Researcher: How can a nanobody grip a site where nonpolar patches lie among charged side chains that favor water? The target is a Streptomyces RidA family protein.

Target sequence: MTAQIDRVNPDRLHSTPGYHHITVVEAARTAYLAGQCPLDPAGSVVGPGDLPAQIDQIAANAVIALGAVGARPEDVVRSVIYVVSEDAEVLGDAWTRLNDSVIAGAFTTASTLLGVAQLGYPGQLIEVDLTAALSD

Starting nanobody: EVQLVESGGGLVQPGGSLRLSCAASGGTISTGVMGWFRQAPGKEREFVAAINVRSGSTAYADSVKGRFTISADNSKNTAYLQMNSLKPEDTAVYYCAKYDSSSDYDWGQGTLVTVSS

Predicted starting complex, target first:
Amino acid sequence: MTAQIDRVNPDRLHSTPGYHHITVVEAARTAYLAGQCPLDPAGSVVGPGDLPAQIDQIAANAVIALGAVGARPEDVVRSVIYVVSEDAEVLGDAWTRLNDSVIAGAFTTASTLLGVAQLGYPGQLIEVDLTAALSD
Amino acid sequence: EVQLVESGGGLVQPGGSLRLSCAASGGTISTGVMGWFRQAPGKEREFVAAINVRSGSTAYADSVKGRFTISADNSKNTAYLQMNSLKPEDTAVYYCAKYDSSSDYDWGQGTLVTVSS
């Protein structure tokens, strides 16, 4: 069974910057990724205090994680982005960099962008939670 | 559907360099993401590098950061992987891939890189 992903923006809702209001999925299997963190293989946070570097590390990590289950960024049906910041401009910069990244396809479906007080690893500024639809 | 052909593999000594090419036909790379993957004997295929051709944004596996550089030339519809400071553990068949195809990656047939004394 090939996964079918329907991206829906009703005309009566606001225009969206890349994501869709609704994603409707028919898939044989669903992959729930653990939150992708900007850690290298040794478990160290890359680029403490450097949000762009952490986004780039997450993008590389996400390609690896999705690839392990045969998924592409375009197979992502839900994303949640957590950014350590009280500044909406910083959140917007993170959104823009993710949409320019090698996993840009992951942010065309239903997405949520949040500012948070803290994430789980010391020095971590961003975490990205992805769900993907898989074909048989 | 884009057809991808890799070239530039070969035998090289440790510390040497190679440049791989991935020529695309039947479609453009200008709006997509191009990637390089590799598979050593007895191992799973692993991510090496990718580039969002529109934005120029890149990502690298940690094992190759600082040694490999991915690039793209839209005028030639070709992606490249410059591999410097090669190590025996870089020995693999290298595959080019294009993301954002309709159902799966578009894959090339692979080019063998052997790093040996």

Modeller: All structures and binding outcomes here are computed predictions, not measurements. Numbering runs sequentially along each chain, not by an antibody scheme, and residues are the binder's unless marked as the target's. Initially, framework F47 rests on target A60, V63 and I64, CDR2 meets target N99 to V102, and CDR3 reaches target R72 and P73.

Researcher: What do N52R in CDR2 and S101R in CDR3 do?

Modeller: Predicted binding is greatly reduced. N52 hydrogen-bonds to the backbone of target D100 and S101, and the binder's S101 backbone bonds to target R72. With both arginines, no reliable complex emerges to show which is responsible.

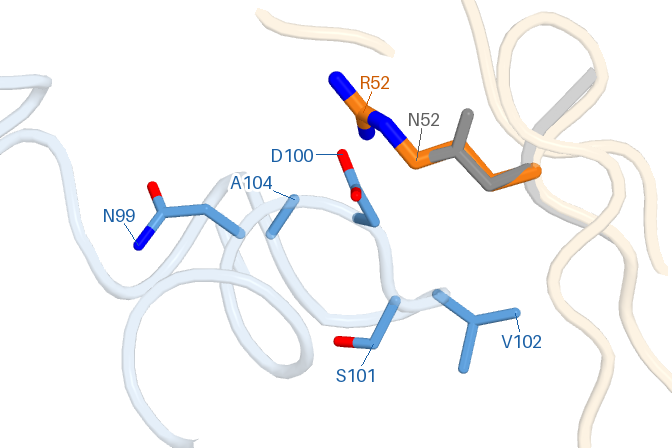
N52R near target D100, S101 and V102, with the old side chain gray, the new orange and target residues blue. Dashes in these pictures mark polar contacts in a single prediction; the text follows the consensus of the predictions, so the two can differ.

Researcher: And S101K with S102A, both in CDR3?

Modeller: A large predicted loss. S101 bonds to target R72 and S102 grazes it. Lysine might repel that arginine, but the variant's placement is too uncertain to tell.

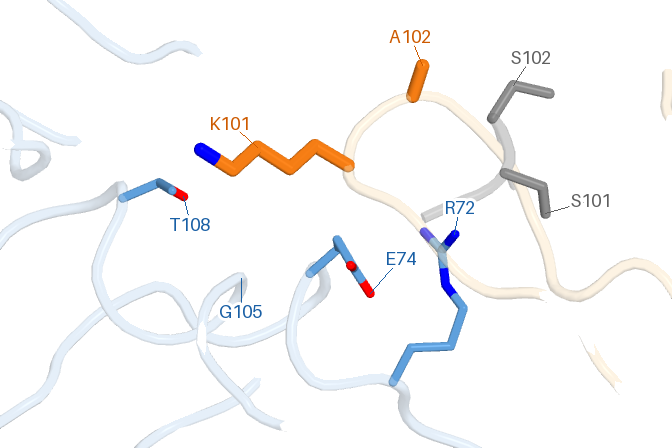
S101K and S102A on the earlier pose, near target R72 and E74.

Researcher: What about Y99W and S101R in CDR3?

Modeller: This is a better predicted binder and becomes the baseline. Tryptophan keeps tyrosine's contact with target P73 and, having a ring NH, can also bond to the target V102 backbone. R101 trades serine's bond for packing on target T108, while D104 gains a salt bridge with target R72. The credit can't be divided, but R101 fitting here casts suspicion on N52R earlier.

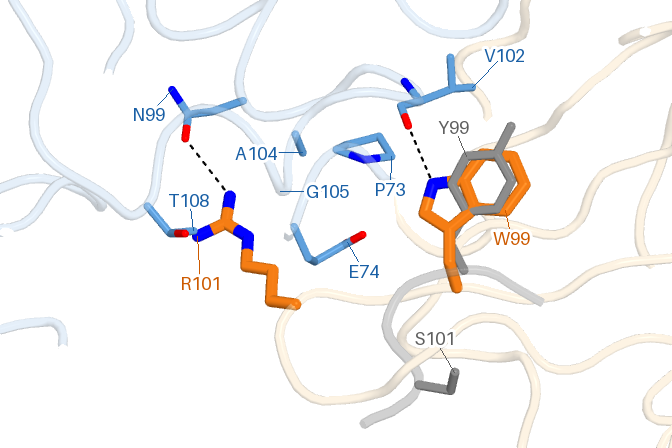
Y99W and S101R near target P73, V102 and T108.

Researcher: Next, I51F in CDR2 and D100L in CDR3?

Modeller: The variant is far less likely to bind, by the model. I51 only brushes target V102, as D100 does target R72 and E74. Such light contacts don't explain why no credible arrangement remains.

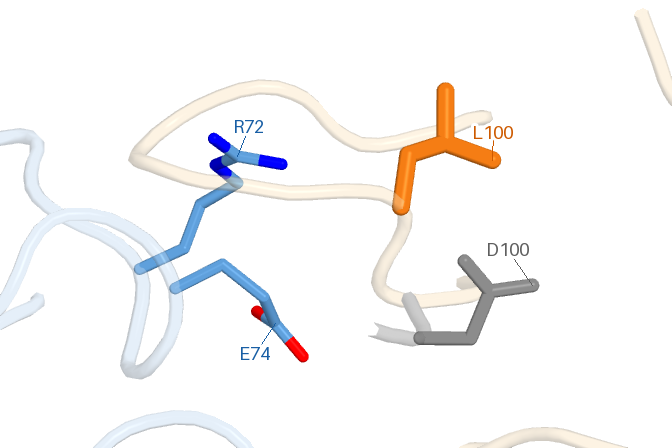
D100L on the earlier pose, near target R72 and E74.

Researcher: How do R101Y and S103V fare in CDR3?

Modeller: Predicted binding is reduced. Tyrosine loses arginine's contact with target T108, and valine loses serine's backbone bond to target R72. S102 picks up such a bond, but the D104 salt bridge disappears. This stretch may suit polar side chains better.

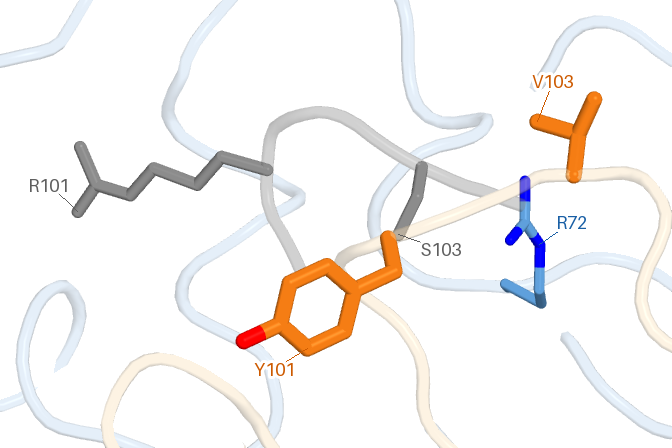
R101Y and S103V near target R72, with the old binder on the new pose.

Researcher: And N52Y with T58S in CDR2?

Modeller: It is a much poorer predicted binder, with no dependable pose. T58 hardly meets target V102, whereas N52 bonds to the target D100 and S101 backbone. A bulky ring plausibly can't take asparagine's place.

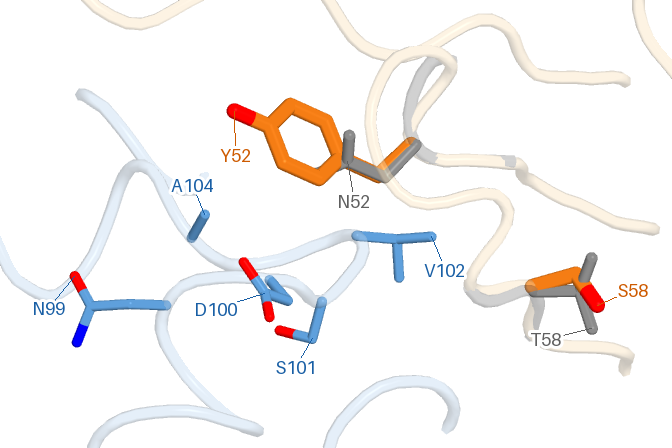
N52Y and T58S on the earlier pose, near target D100 to V102.

Researcher: What about R54K and S57G in CDR2?

Modeller: Predicted binding is improved, and both join the baseline. Lysine drops arginine's salt bridge with target D100, and glycine drops serine's bond to that residue's backbone. N52's bond there and the D104 salt bridge also go. These losses don't explain a gain, though glycine may let the loop settle differently. W99 now sits against target V63 and G67, and R101 pairs with target D75.

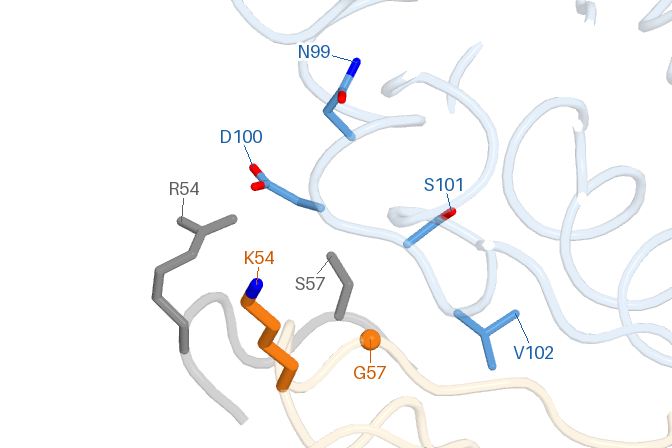
R54K and S57G near target N99 to V102.

Researcher: Does the next trial, W99L with R101H in CDR3, change things?

Modeller: That variant is predicted to bind more weakly. Leucine still packs on target V63 but cannot make tryptophan's bond to its backbone. Histidine, shorter and mostly neutral, loses arginine's salt bridge with target D75 and its bond to the target A3 backbone. The binder shifts, and new bonds from neighboring residues apparently don't compensate.

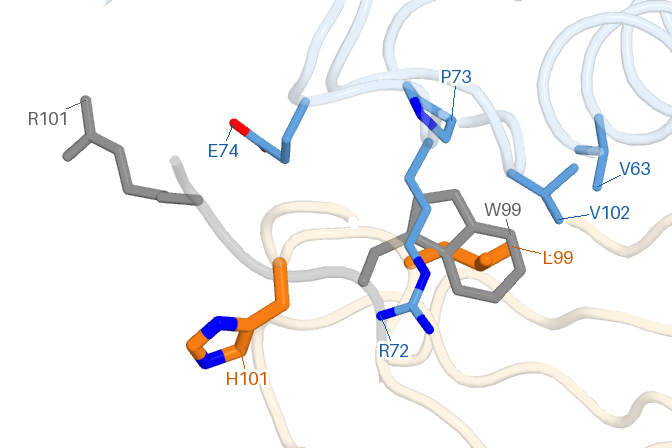
W99L and R101H near target V63, R72 and P73, with the old binder on the new pose.

Researcher: G57Y in CDR2 with Y105Q in CDR3?

Modeller: A predicted loss. Where glycine skims the target loop, Y57 packs on target R97 and D100, but Q105 gives up the ring's contact with target G67. Either replacement could be responsible.

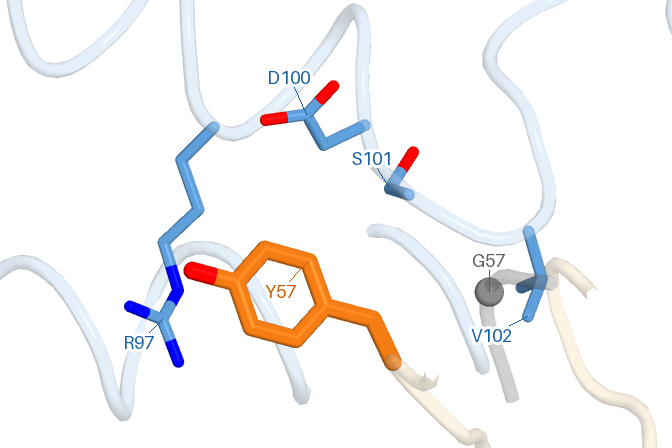
G57Y near target R97 and D100.

Researcher: How about I51L in CDR2 and S103G in CDR3?

Modeller: Predicted binding falls sharply, and the binder finds no convincing position. I51 and S103 merely graze target V102 and G70, respectively. Both replacements tried at 51 accompany large losses, so isoleucine may support the shape of CDR2.

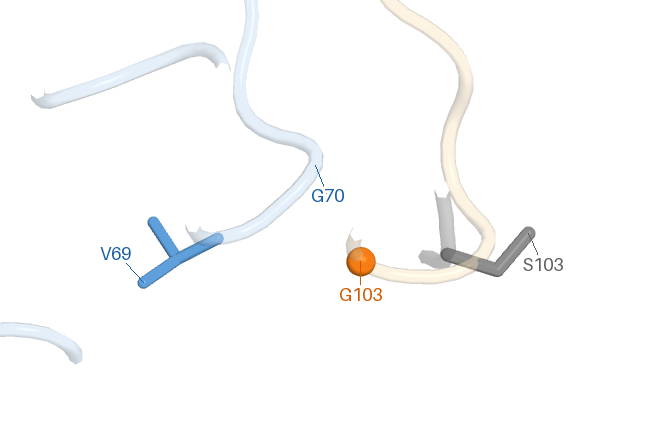
S103G near target V69 and G70.

Researcher: And G57A with Y105L, in CDR2 and CDR3?

Modeller: The model makes this much less likely to bind. Alanine adds packing on target S101, and leucine keeps tyrosine's contact with target G67, so the contacts offer no explanation. Simple crowding at 57 is doubtful, since the variant with the larger tyrosine loses less.

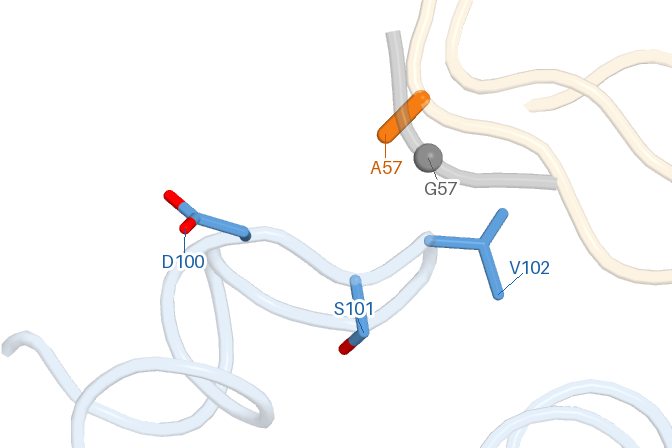
G57A near target D100, S101 and V102.

Researcher: What if G57Y is paired with S102F in CDR3?

Modeller: It is a poorer predicted binder. Y57 again meets target R97 and D100. Phenylalanine packs on target R7 and T108, whereas serine only brushes target S135 and D136. The pose moves, so the added contacts may come at the expense of the existing fit.

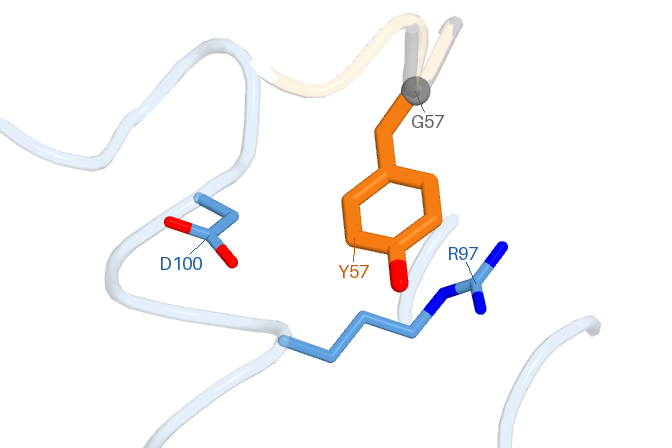
G57Y near target R97 and D100, with the old binder on the new pose.

Researcher: V53I in CDR2 with D100K in CDR3?

Modeller: Predicted binding is essentially unchanged, so the baseline stays. Neither residue at 53 holds a lasting contact, and lysine, like aspartate, just skirts target G70 to R72. Tolerating reversed charge suggests that position 100 is peripheral.

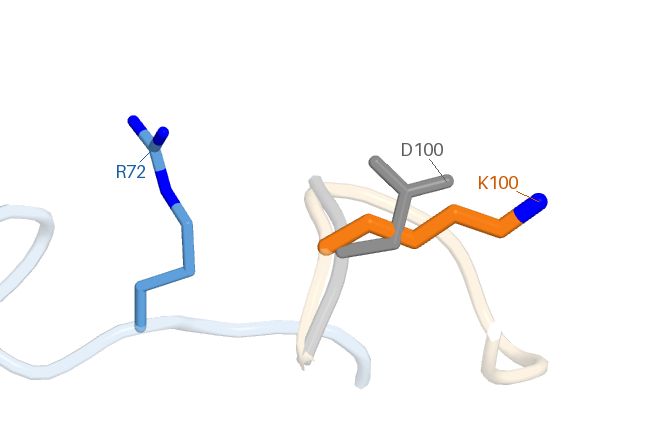
D100K near target R72.

Researcher: What do A59L in CDR2 and W99F in CDR3 do?

Modeller: They bring a large predicted loss, leaving no trustworthy complex. A59 fits against target A60 and V102, where leucine may be too big. Phenylalanine also lacks the NH that tryptophan can offer the target V63 backbone.

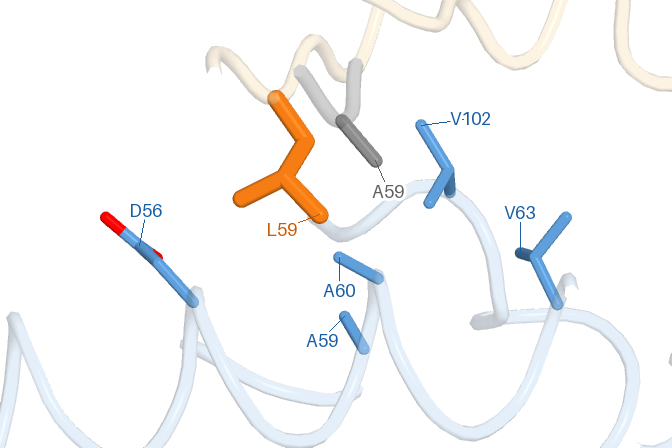
A59L near target A60, V63 and V102.

Researcher: And V33W in CDR1 with N52Y in CDR2?

Modeller: This variant is predicted to bind far more weakly. In the baseline, V33 rests on target P73 and N52 bonds to the target V102 backbone. Two large rings could overfill that space, though there is no firm pose to check.

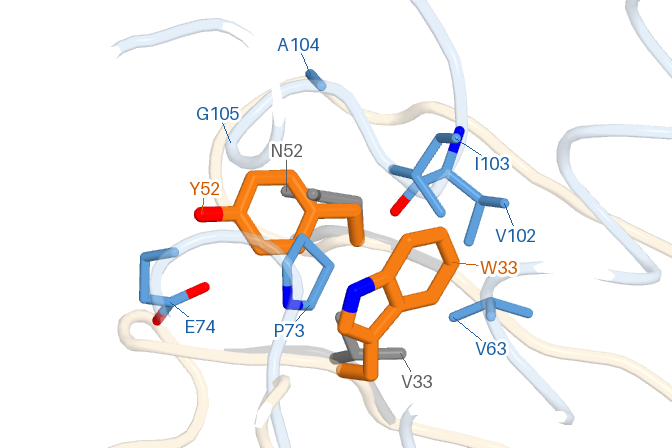
V33W and N52Y on the earlier pose, near target P73 and V102.

Researcher: How do D100S and Y105G fare in CDR3?

Modeller: Predicted binding stays about the same, and neither is kept. Serine grazes the same target residues as aspartate. Glycine loses tyrosine's packing on target G67, while V33 gains contact with target V63. The ring at 105 therefore looks dispensable, at least in this pairing.

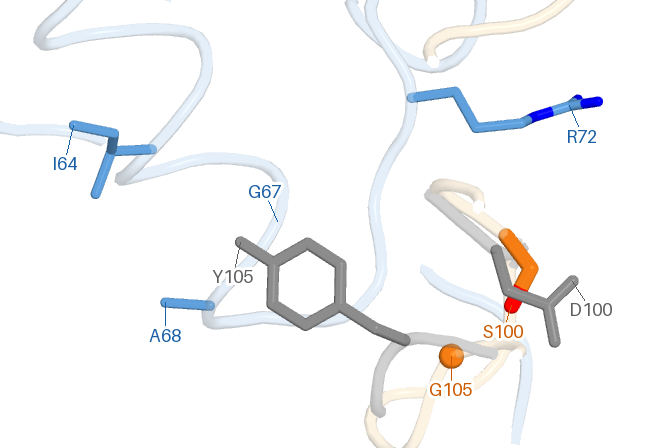
D100S and Y105G near target G67 and R72.

Researcher: What about W99N and Y105N, also in CDR3?

Modeller: Predicted binding is greatly reduced. The binder's N99 lies against target R72 instead of holding target V63 and G67, N105 loses contact, and the pose shifts. Since Y105 can be spared, losing tryptophan is the likelier cause.

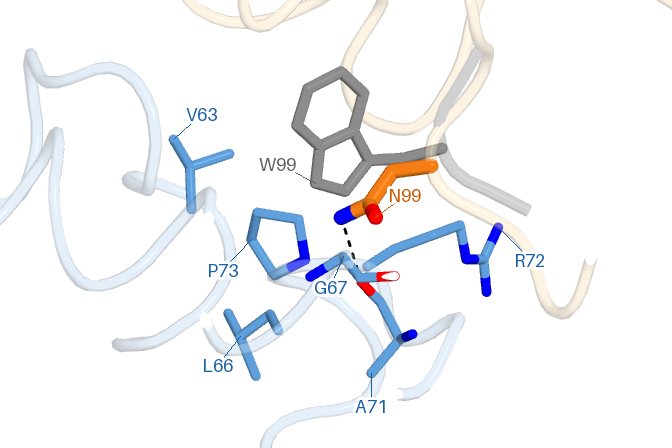
W99N near target V63, G67 and R72.

Researcher: And N52F in CDR2 with S102N in CDR3?

Modeller: A much poorer predicted binder, with no settled placement. S102 only skims target S135 and D136, but phenylalanine has no polar group to replace N52's hydrogen bonding. Every larger residue tried at 52 accompanies a large loss, though none is tested alone.

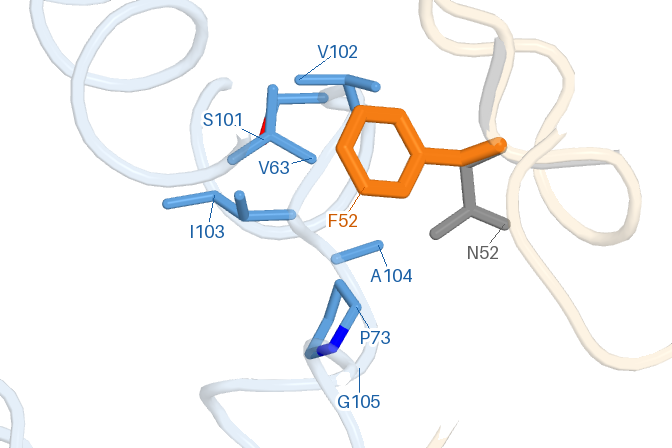
N52F on the earlier pose, near target S101 and V102.

Researcher: Which design is best overall?

Modeller: The one carrying R54K, S57G, Y99W and S101R. It is a far better predicted binder than the start, with a moderately confident interface.

Its sequence: EVQLVESGGGLVQPGGSLRLSCAASGGTISTGVMGWFRQAPGKEREFVAAINVKSGGTAYADSVKGRFTISADNSKNTAYLQMNSLKPEDTAVYYCAKWDRSSDYDWGQGTLVTVSS

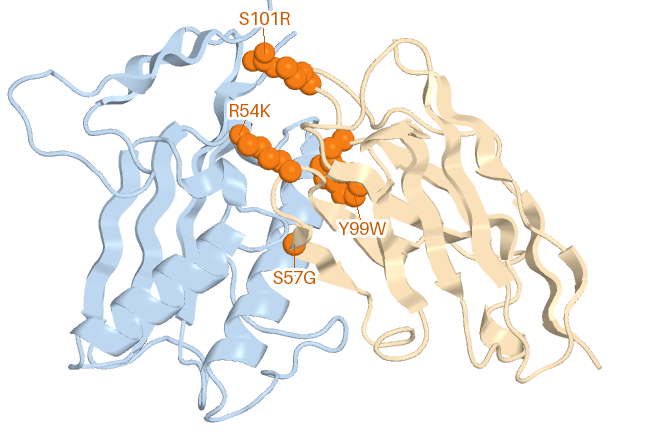
The final complex, with the target pale blue, the binder pale orange and side chains changed from the start as orange spheres.

Researcher: So what does this target want from a binder?

Modeller: The predictions favor tryptophan at 99, packing on target V63 and G67 while bonding to backbone, and a compact, polar N52 against the target V102 backbone. They favor arginine at 101, which reaches target D75 despite the like charge of target R72 nearby. Nonpolar V33, F47 and A59 cover target P73, I64 and A60, respectively, with glycine preferred at 57 and I51 best left alone. Positions 53, 100 and 105 tolerate some changes. Avoid bulk at 52, probably also at 33 and 59, and smaller residues at 99. Because replacements come in pairs, each single-position preference remains an inference.